# A minibinder meets an Acidobacteriota carrier domain

Look first at a serine, perched where a loop turns into a helix, with both its hydroxyl and its backbone available for hydrogen bonds. It belongs to our target, a carrier domain-containing protein from Acidobacteriota. Every structure and every effect on binding here is computed rather than measured.

The target: MTQHIEVEAPGSVDASGLPTSSDGRQPNSPSERYMASLWTEIIGVEEVLLPNTFIEVGGNSLTLNIILNRIETEKEVTFDAGLFFEPSSSSLLEIAKELDRLLAERKGSAQE

The starting binder, 88 residues long: EDLIEEVIDQMDDLAEKLADGELSPEEVIELIDELEEEVDDVLDNGPDGDPESRNIRRQLVALIAEGRYLAKNKDAEEALAVLRAFRQ

Folding the sequences together gives this model.
Amino acid sequence: MTQHIEVEAPGSVDASGLPTSSDGRQPNSPSERYMASLWTEIIGVEEVLLPNTFIEVGGNSLTLNIILNRIETEKEVTFDAGLFFEPSSSSLLEIAKELDRLLAERKGSAQE
Amino acid sequence: EDLIEEVIDQMDDLAEKLADGELSPEEVIELIDELEEEVDDVLDNGPDGDPESRNIRRQLVALIAEGRYLAKNKDAEEALAVLRAFRQ
């Protein structure tokens, strides 16, 4: 019996120790990883990549409300919920950019 | 307050009319836009700044945004399923 299968090197990652995301699809920044973790925890998707949109991973208004409540509690910013339902703004990448923008605006206003 | 339930009821009615062919997707989107304006007006005149008011606003914005998306995609059955889940 020969283990004869189309061979492909499986370990094409992690050996570098520094994830350069060879195709740039994995969450990388702190906001990207934070948002991906929320989507995984609350929607139940196992892996979220940067081009994945909220609807594509199974999000809806119910899970969105839970996610946004969590973000408001932890980061004290308020998202426009409509962004999560527009294809041009609802990818993980775009949502993380908006989170970074909101965090920057919050710091620029009064503390508290 | 009962604003969330009222919005869900109106969205459910719109989803049923869309599914029955009584309203076109464009007509449904116009009615959702009018509903959004009414909701915004109510929220601007209501309590402000407390956690309950912010939670209510967030829920309504999400419901309206999802309804608009589903109407654009002519997915009335999915809209009804989401609304039923929201009611629990």
């Amino acid at each position: 019996m020969t283990q004869h299968i189309e061979v492909e090197a499986p370990g094409s990652v992690d050996a570098s120790g520094l994830p350069t995301s060879s195709d740039g699809r994995q969450p990388n920044s702190p906001s990207e990883r934070y948002m991906a973790s929320l989507w995984t925890e609350i929607i139940g998707v196992e892996e979220v990549l940067l081009p994945n949109t909220f609807i594509e991973v199974g999000g809806n208004s119910l899970t969105l409300n839970i996610i946004l409540n969590r973000i408001e509690t932890e980061k004290e910013v308020t998202f426009d919920a409509g962004l999560f339902f527009e294809p041009s703004s609802s990818s993980l990448l775009e949502i993380a950019k908006e989170l970074d923008r909101l965090l920057a605006e919050r710091k620029g206003s009064a503390q508290e | 307050e009962d604003l969330i339930e009222e919005v869900i009821d109106q969205m459910d009615d719109l989803a049923e009319k869309l599914a029955d062919g009584e309203l076109s997707p464009e007509e449904v989107i116009e009615l959702i836009d009018e509903l959004e304006e009414e909701v915004d007006d109510v929220l601007d005149n209501g309590p402000d700044g407390d956690p309950e008011s912010r939670n209510i606003r967030r829920q309504l914005v999400a419901l309206i945004a999802e309804g608009r998306y589903l109407a654009k995609n002519k997915d009335a059955e999915e809209a009804l399923a989401v609304l039923r889940a929201f009611r629990q």

That serine is target S61, and binder E66 hydrogen-bonds to it. Also on the binder's third helix, R54 and R58 form salt bridges with target E72, while A65 and Y69 lie against target F85. The fourth helix brings F86 up to target S61 and L62. The chains share many numbers, so target residues are always labelled as such.

## Trial 1: R54→Q + N55→Q

The modelled interface deteriorates relative to the start. R54 had a salt bridge with target E72, and N55 only grazed target N65; the variant cannot be placed reliably. Losing the positive charge is a plausible cause, though the two mutations are not separated.

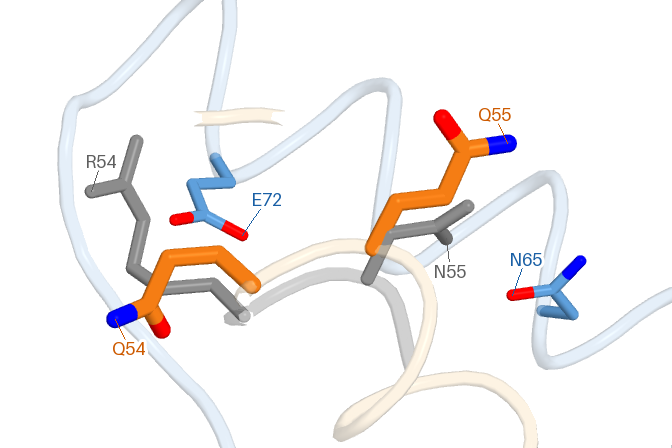
R54→Q + N55→Q, with old side chains in gray, new ones in orange, and target N65 and E72 in blue. Each close-up shows one of several predicted models, with close polar atoms joined by dashes; only those that persist from model to model count as bonds in the text.

## Trial 2: V61→D + F86→Y

The calculation favors this pair, which becomes the running best. V61 rested against target A81, which the aspartate hardly reaches. Y86 keeps the ring's contacts with target S61 and L62 and adds a hydrogen bond to the serine's backbone, while binder A62 also comes against that serine. The new bond may explain the gain, but either mutation could contribute.

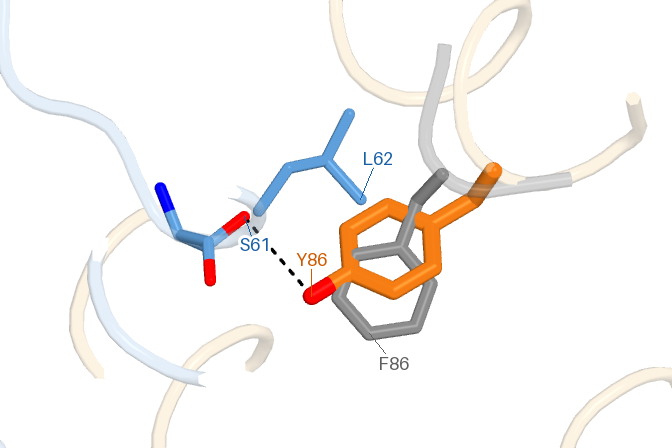
F86→Y beside target S61 and L62.

## Trial 3: Y69→W + Y86→R

This combination is predicted to be harmful. W69 meets target I55 and F85, as the tyrosine did. R86 still touches target L62 and hydrogen-bonds to target S61, but gives up the backbone bond and the packing against that serine. Perhaps a flat ring suits this spot better, although the extra bulk at 69 may also matter.

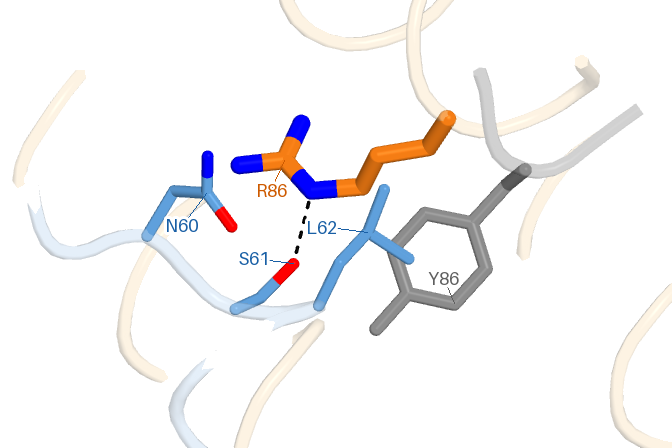
Y86→R near target N60, S61 and L62.

## Trial 4: A65→V

The modelled interface deteriorates sharply. The alanine's methyl group sat against target A81 and F85, and with valine no dependable arrangement emerges. Since this mutation stands alone, we can infer that there is little room here for a branched side chain.

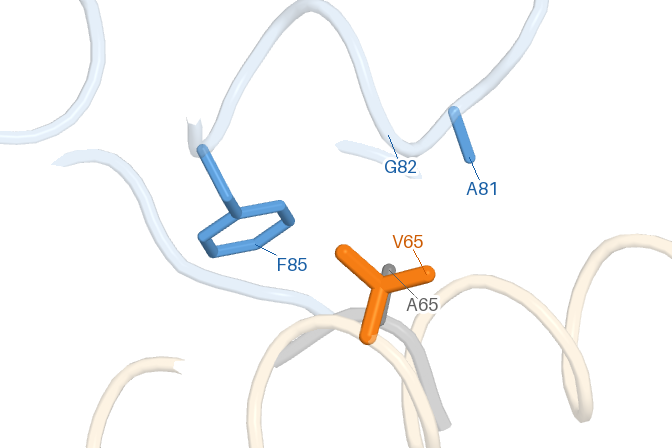
A65→V facing target A81, G82 and F85.

## Trial 5: A65→E + Y86→M

The calculation strongly disfavors these mutations. With the binder's placement uncertain, we reason from the old contacts. Glutamate would push a charge against nonpolar target A81 and F85, and methionine lacks the ring and hydroxyl that Y86 offered target S61.

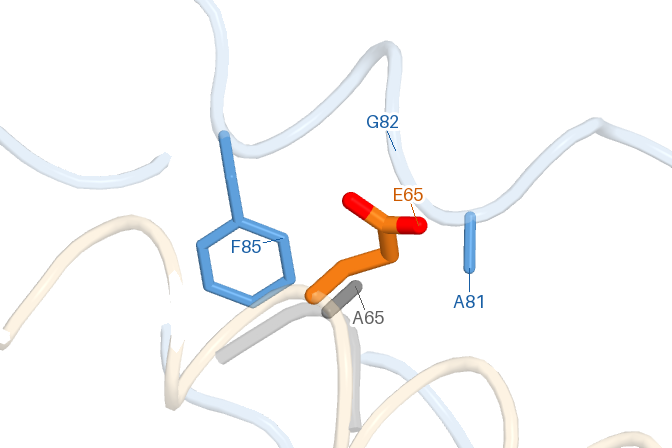
A65→E with target A81, G82 and F85.

## Trial 6: Y69→Q + K72→P

These are predicted to be very harmful, and no convincing complex results. Y69 covered target I55 and F85, a hydrophobic patch that probably suits glutamine poorly. K72 had a salt bridge with target E86; proline removes the charge and may distort the third helix.

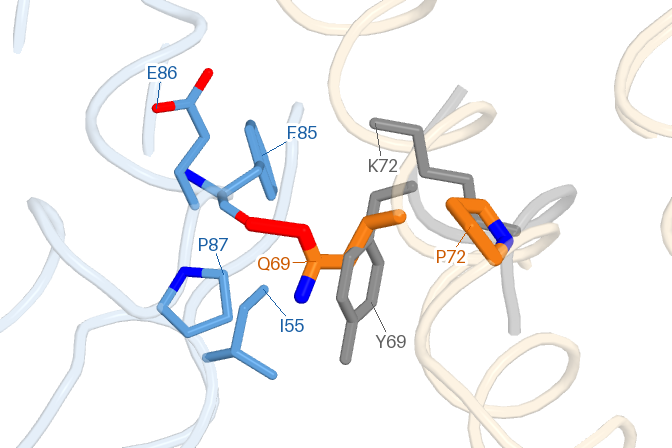
Y69→Q + K72→P near target I55, F85, E86 and P87.

## Trial 7: E66→D + V82→I

The modelled interface deteriorates badly, leaving the geometry unresolved. E66 lay against target N60, S61 and F85, bonding to the serine's side chain and backbone, whereas V82, on the fourth helix, just brushed that serine. Aspartate keeps the charge but is one carbon shorter, so reach may be the problem. We cannot rule out the isoleucine.

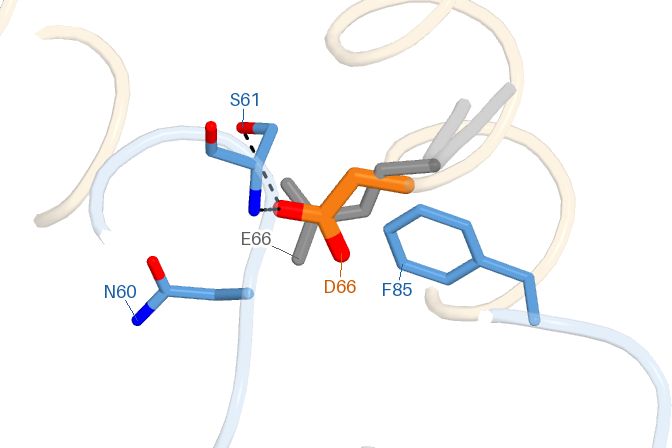
E66→D among target N60, S61 and F85.

## Trial 8: A62→H + E66→P

This pair is heavily disfavored by the calculation, which settles on no trustworthy placement. A62 was tucked against target S61 and L64, where histidine may be too large. Proline cannot reproduce the hydrogen bonds of E66 and is likely to strain the helix.

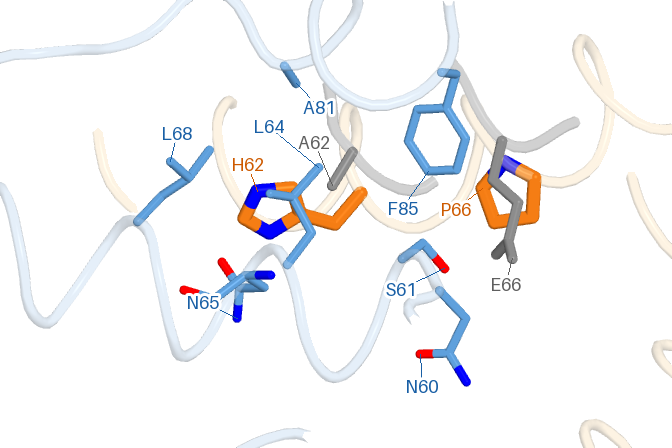
A62→H + E66→P laid onto the earlier design's pose, near target N60, S61, L64 and F85.

## Trial 9: A62→V + Y69→L

The predicted harm is large. A62 touched target S61 and L64, and Y69 touched target I55 and F85, but the new contacts cannot be read with confidence. Both replacements are hydrophobic, so shape may be at issue; the contacts do not tell us which mutation is responsible.

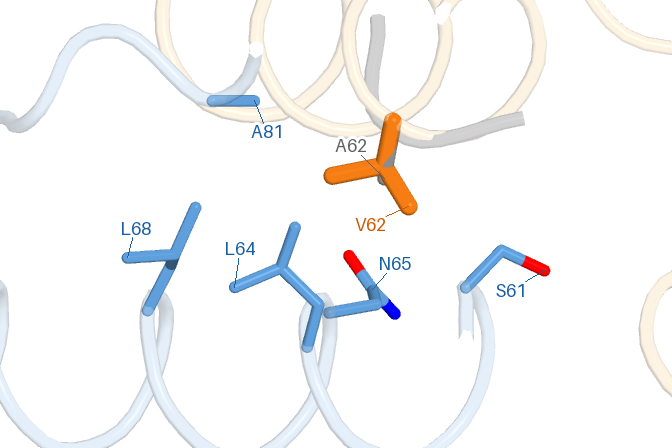
A62→V amid target S61, L64, N65, L68 and A81.

## Trial 10: R58→P + Y86→F

Here the modelled interface deteriorates greatly, and the docking becomes uncertain. R58 stretched along target L68 and N69, hydrogen-bonding to the latter and pairing with target E72. Proline offers none of that polar chemistry and tends to break helices, while phenylalanine drops the hydroxyl near target S61. Both losses could count.

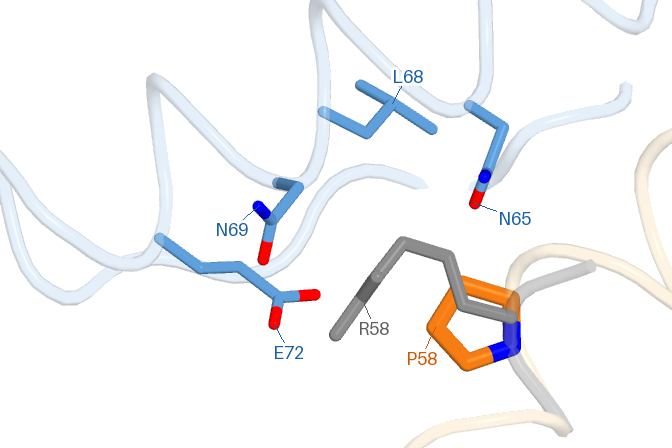
R58→P laid onto the earlier design's pose, with target N65, L68, N69 and E72.

## Trial 11: A62→M + E66→I

The calculation strongly disfavors this variant and cannot position it reliably. Methionine may crowd the space that alanine occupied beside target S61 and L64. Isoleucine's side chain, meanwhile, cannot accept the serine's hydrogen bonds as glutamate did.

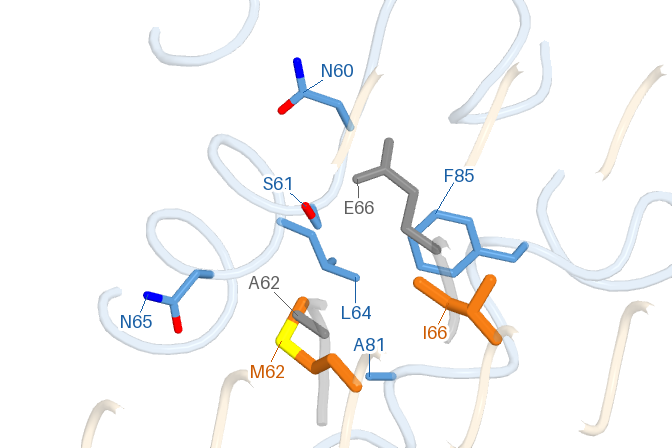
A62→M + E66→I near target N60, S61, L64 and F85.

## Trial 12: Y69→L + Y86→W

The modelled interface improves greatly, and both mutations join D61 in the running best. L69 keeps contact with target I55 and F85. W86 stays against target S61 and L62, trades the backbone hydrogen bond for one to the serine's side chain, and extends to target N65. Binder R58 also gains a hydrogen bond to that asparagine. The broader indole ring is a likely contributor, though this trial alone cannot assign credit.

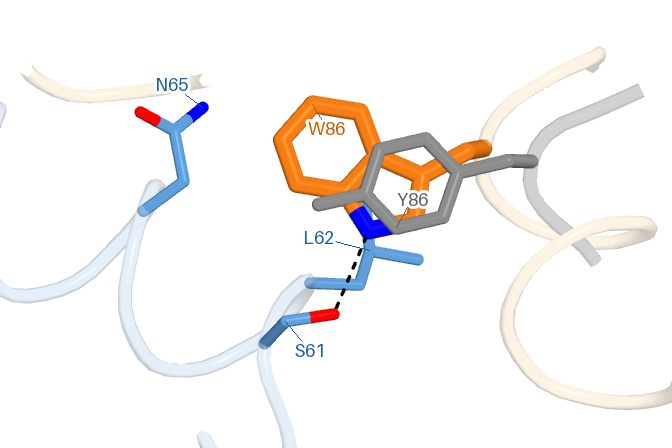
Y86→W beside target S61, L62 and N65.

## Trial 13: L69→Y

Restoring tyrosine is predicted to be helpful, and this becomes the running best. Both side chains meet target I55 and F85, so the contacts do not explain the difference; an aromatic ring may simply cover the patch better. Notice that this design differs from that of trial 2 only by Y86→W, which ties the large predicted gain to tryptophan.

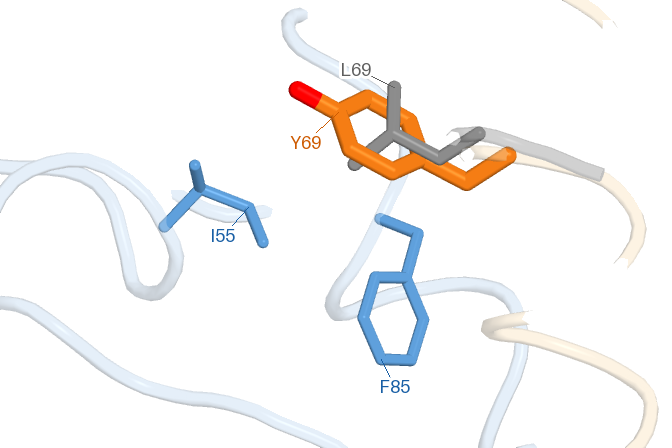
L69→Y against target I55 and F85.

## Trial 14: A62→T + E78→G

These mutations are predicted to be harmless but bring no gain, so neither is kept. T62 retains alanine's contacts with target S61 and L64 and adds target N65, while binder R54 loses its salt bridge with target E72. Position 78 has no lasting contact either way. Gain and loss may cancel, and position 62 evidently accepts a small branched residue in this setting.

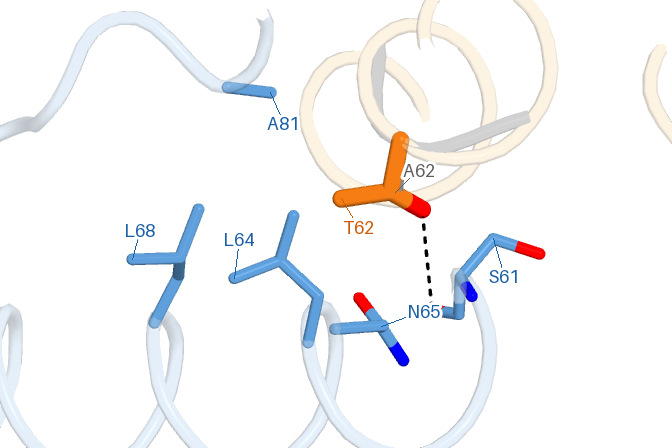
A62→T amid target S61, L64, N65, L68 and A81.

## Trial 15: N45→R + W86→Y

The modelled interface deteriorates steeply. Position 45, on the second helix, makes no consistent contact before or after. Y86 recovers the backbone bond to target S61 but no longer reaches target N65, and binder R58 loses its bond there too. This mirrors trial 12 and points to the missing tryptophan as the likely cause.

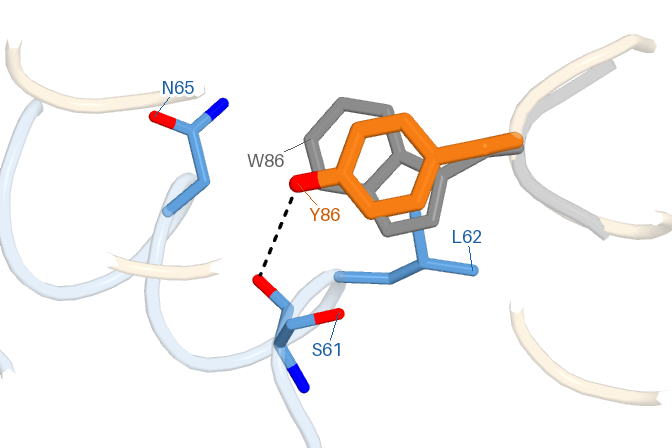
W86→Y with target S61, L62 and N65.

## Trial 16: D41→A

The calculation is essentially indifferent, and the running best stands. Neither aspartate nor alanine at this second-helix position holds on to the target, which probably explains the lack of effect.

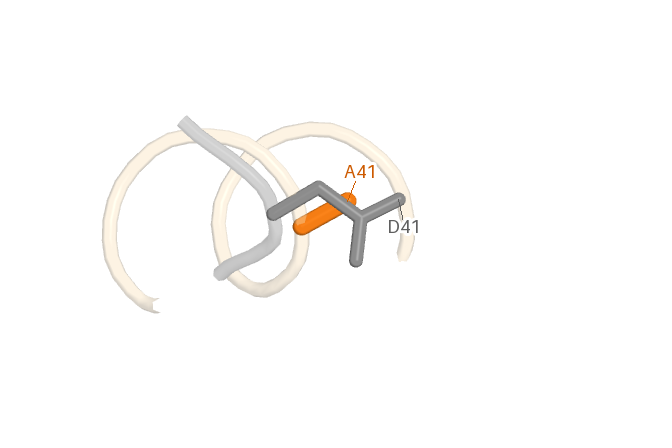
D41→A, with no target residue near enough to be drawn.

## What this target wants from a binder

The best design overall comes from trial 13. It differs from the start by V61→D + F86→W, and its interface is confidently modelled and predicted to be far better.

Its sequence: EDLIEEVIDQMDDLAEKLADGELSPEEVIELIDELEEEVDDVLDNGPDGDPESRNIRRQLDALIAEGRYLAKNKDAEEALAVLRAWRQ

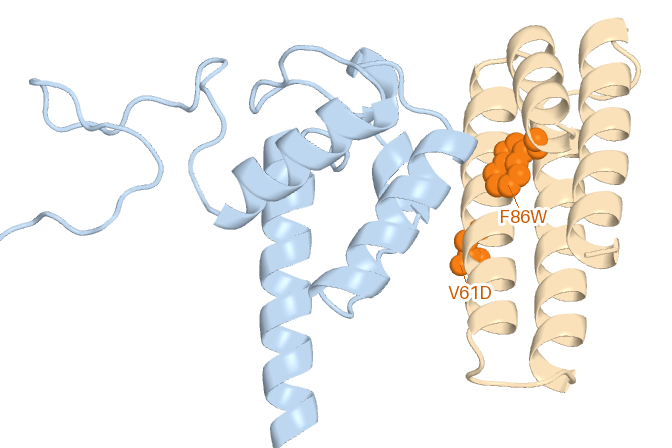
The whole final complex, with the target in pale blue, the binder in pale orange, and side chains that differ from the start as orange spheres.

Come back to the serine. The predictions favor surrounding target S61 with a glutamate at binder position 66, long enough to bond to its backbone and hydroxyl, and a tryptophan at 86, broad enough to reach target L62 and N65 as well. The value of D61 remains unknown, because it is never tested alone.

Where the third helix runs closest to the target, they favor small side chains: alanine at 65, and alanine or possibly threonine at 62. At 69, tyrosine is preferred to leucine over target I55 and F85. Arginines at 54 and 58 answer the charge of target E72, with R58 also bonding to target N65 and N69.

The clearest thing to avoid is extra bulk at 65. On the evidence of paired mutations, the predictions also discourage shortening or removing the carboxylate side chain at 66, large residues at 62, giving up the aromatic ring at 86, and proline in the third helix.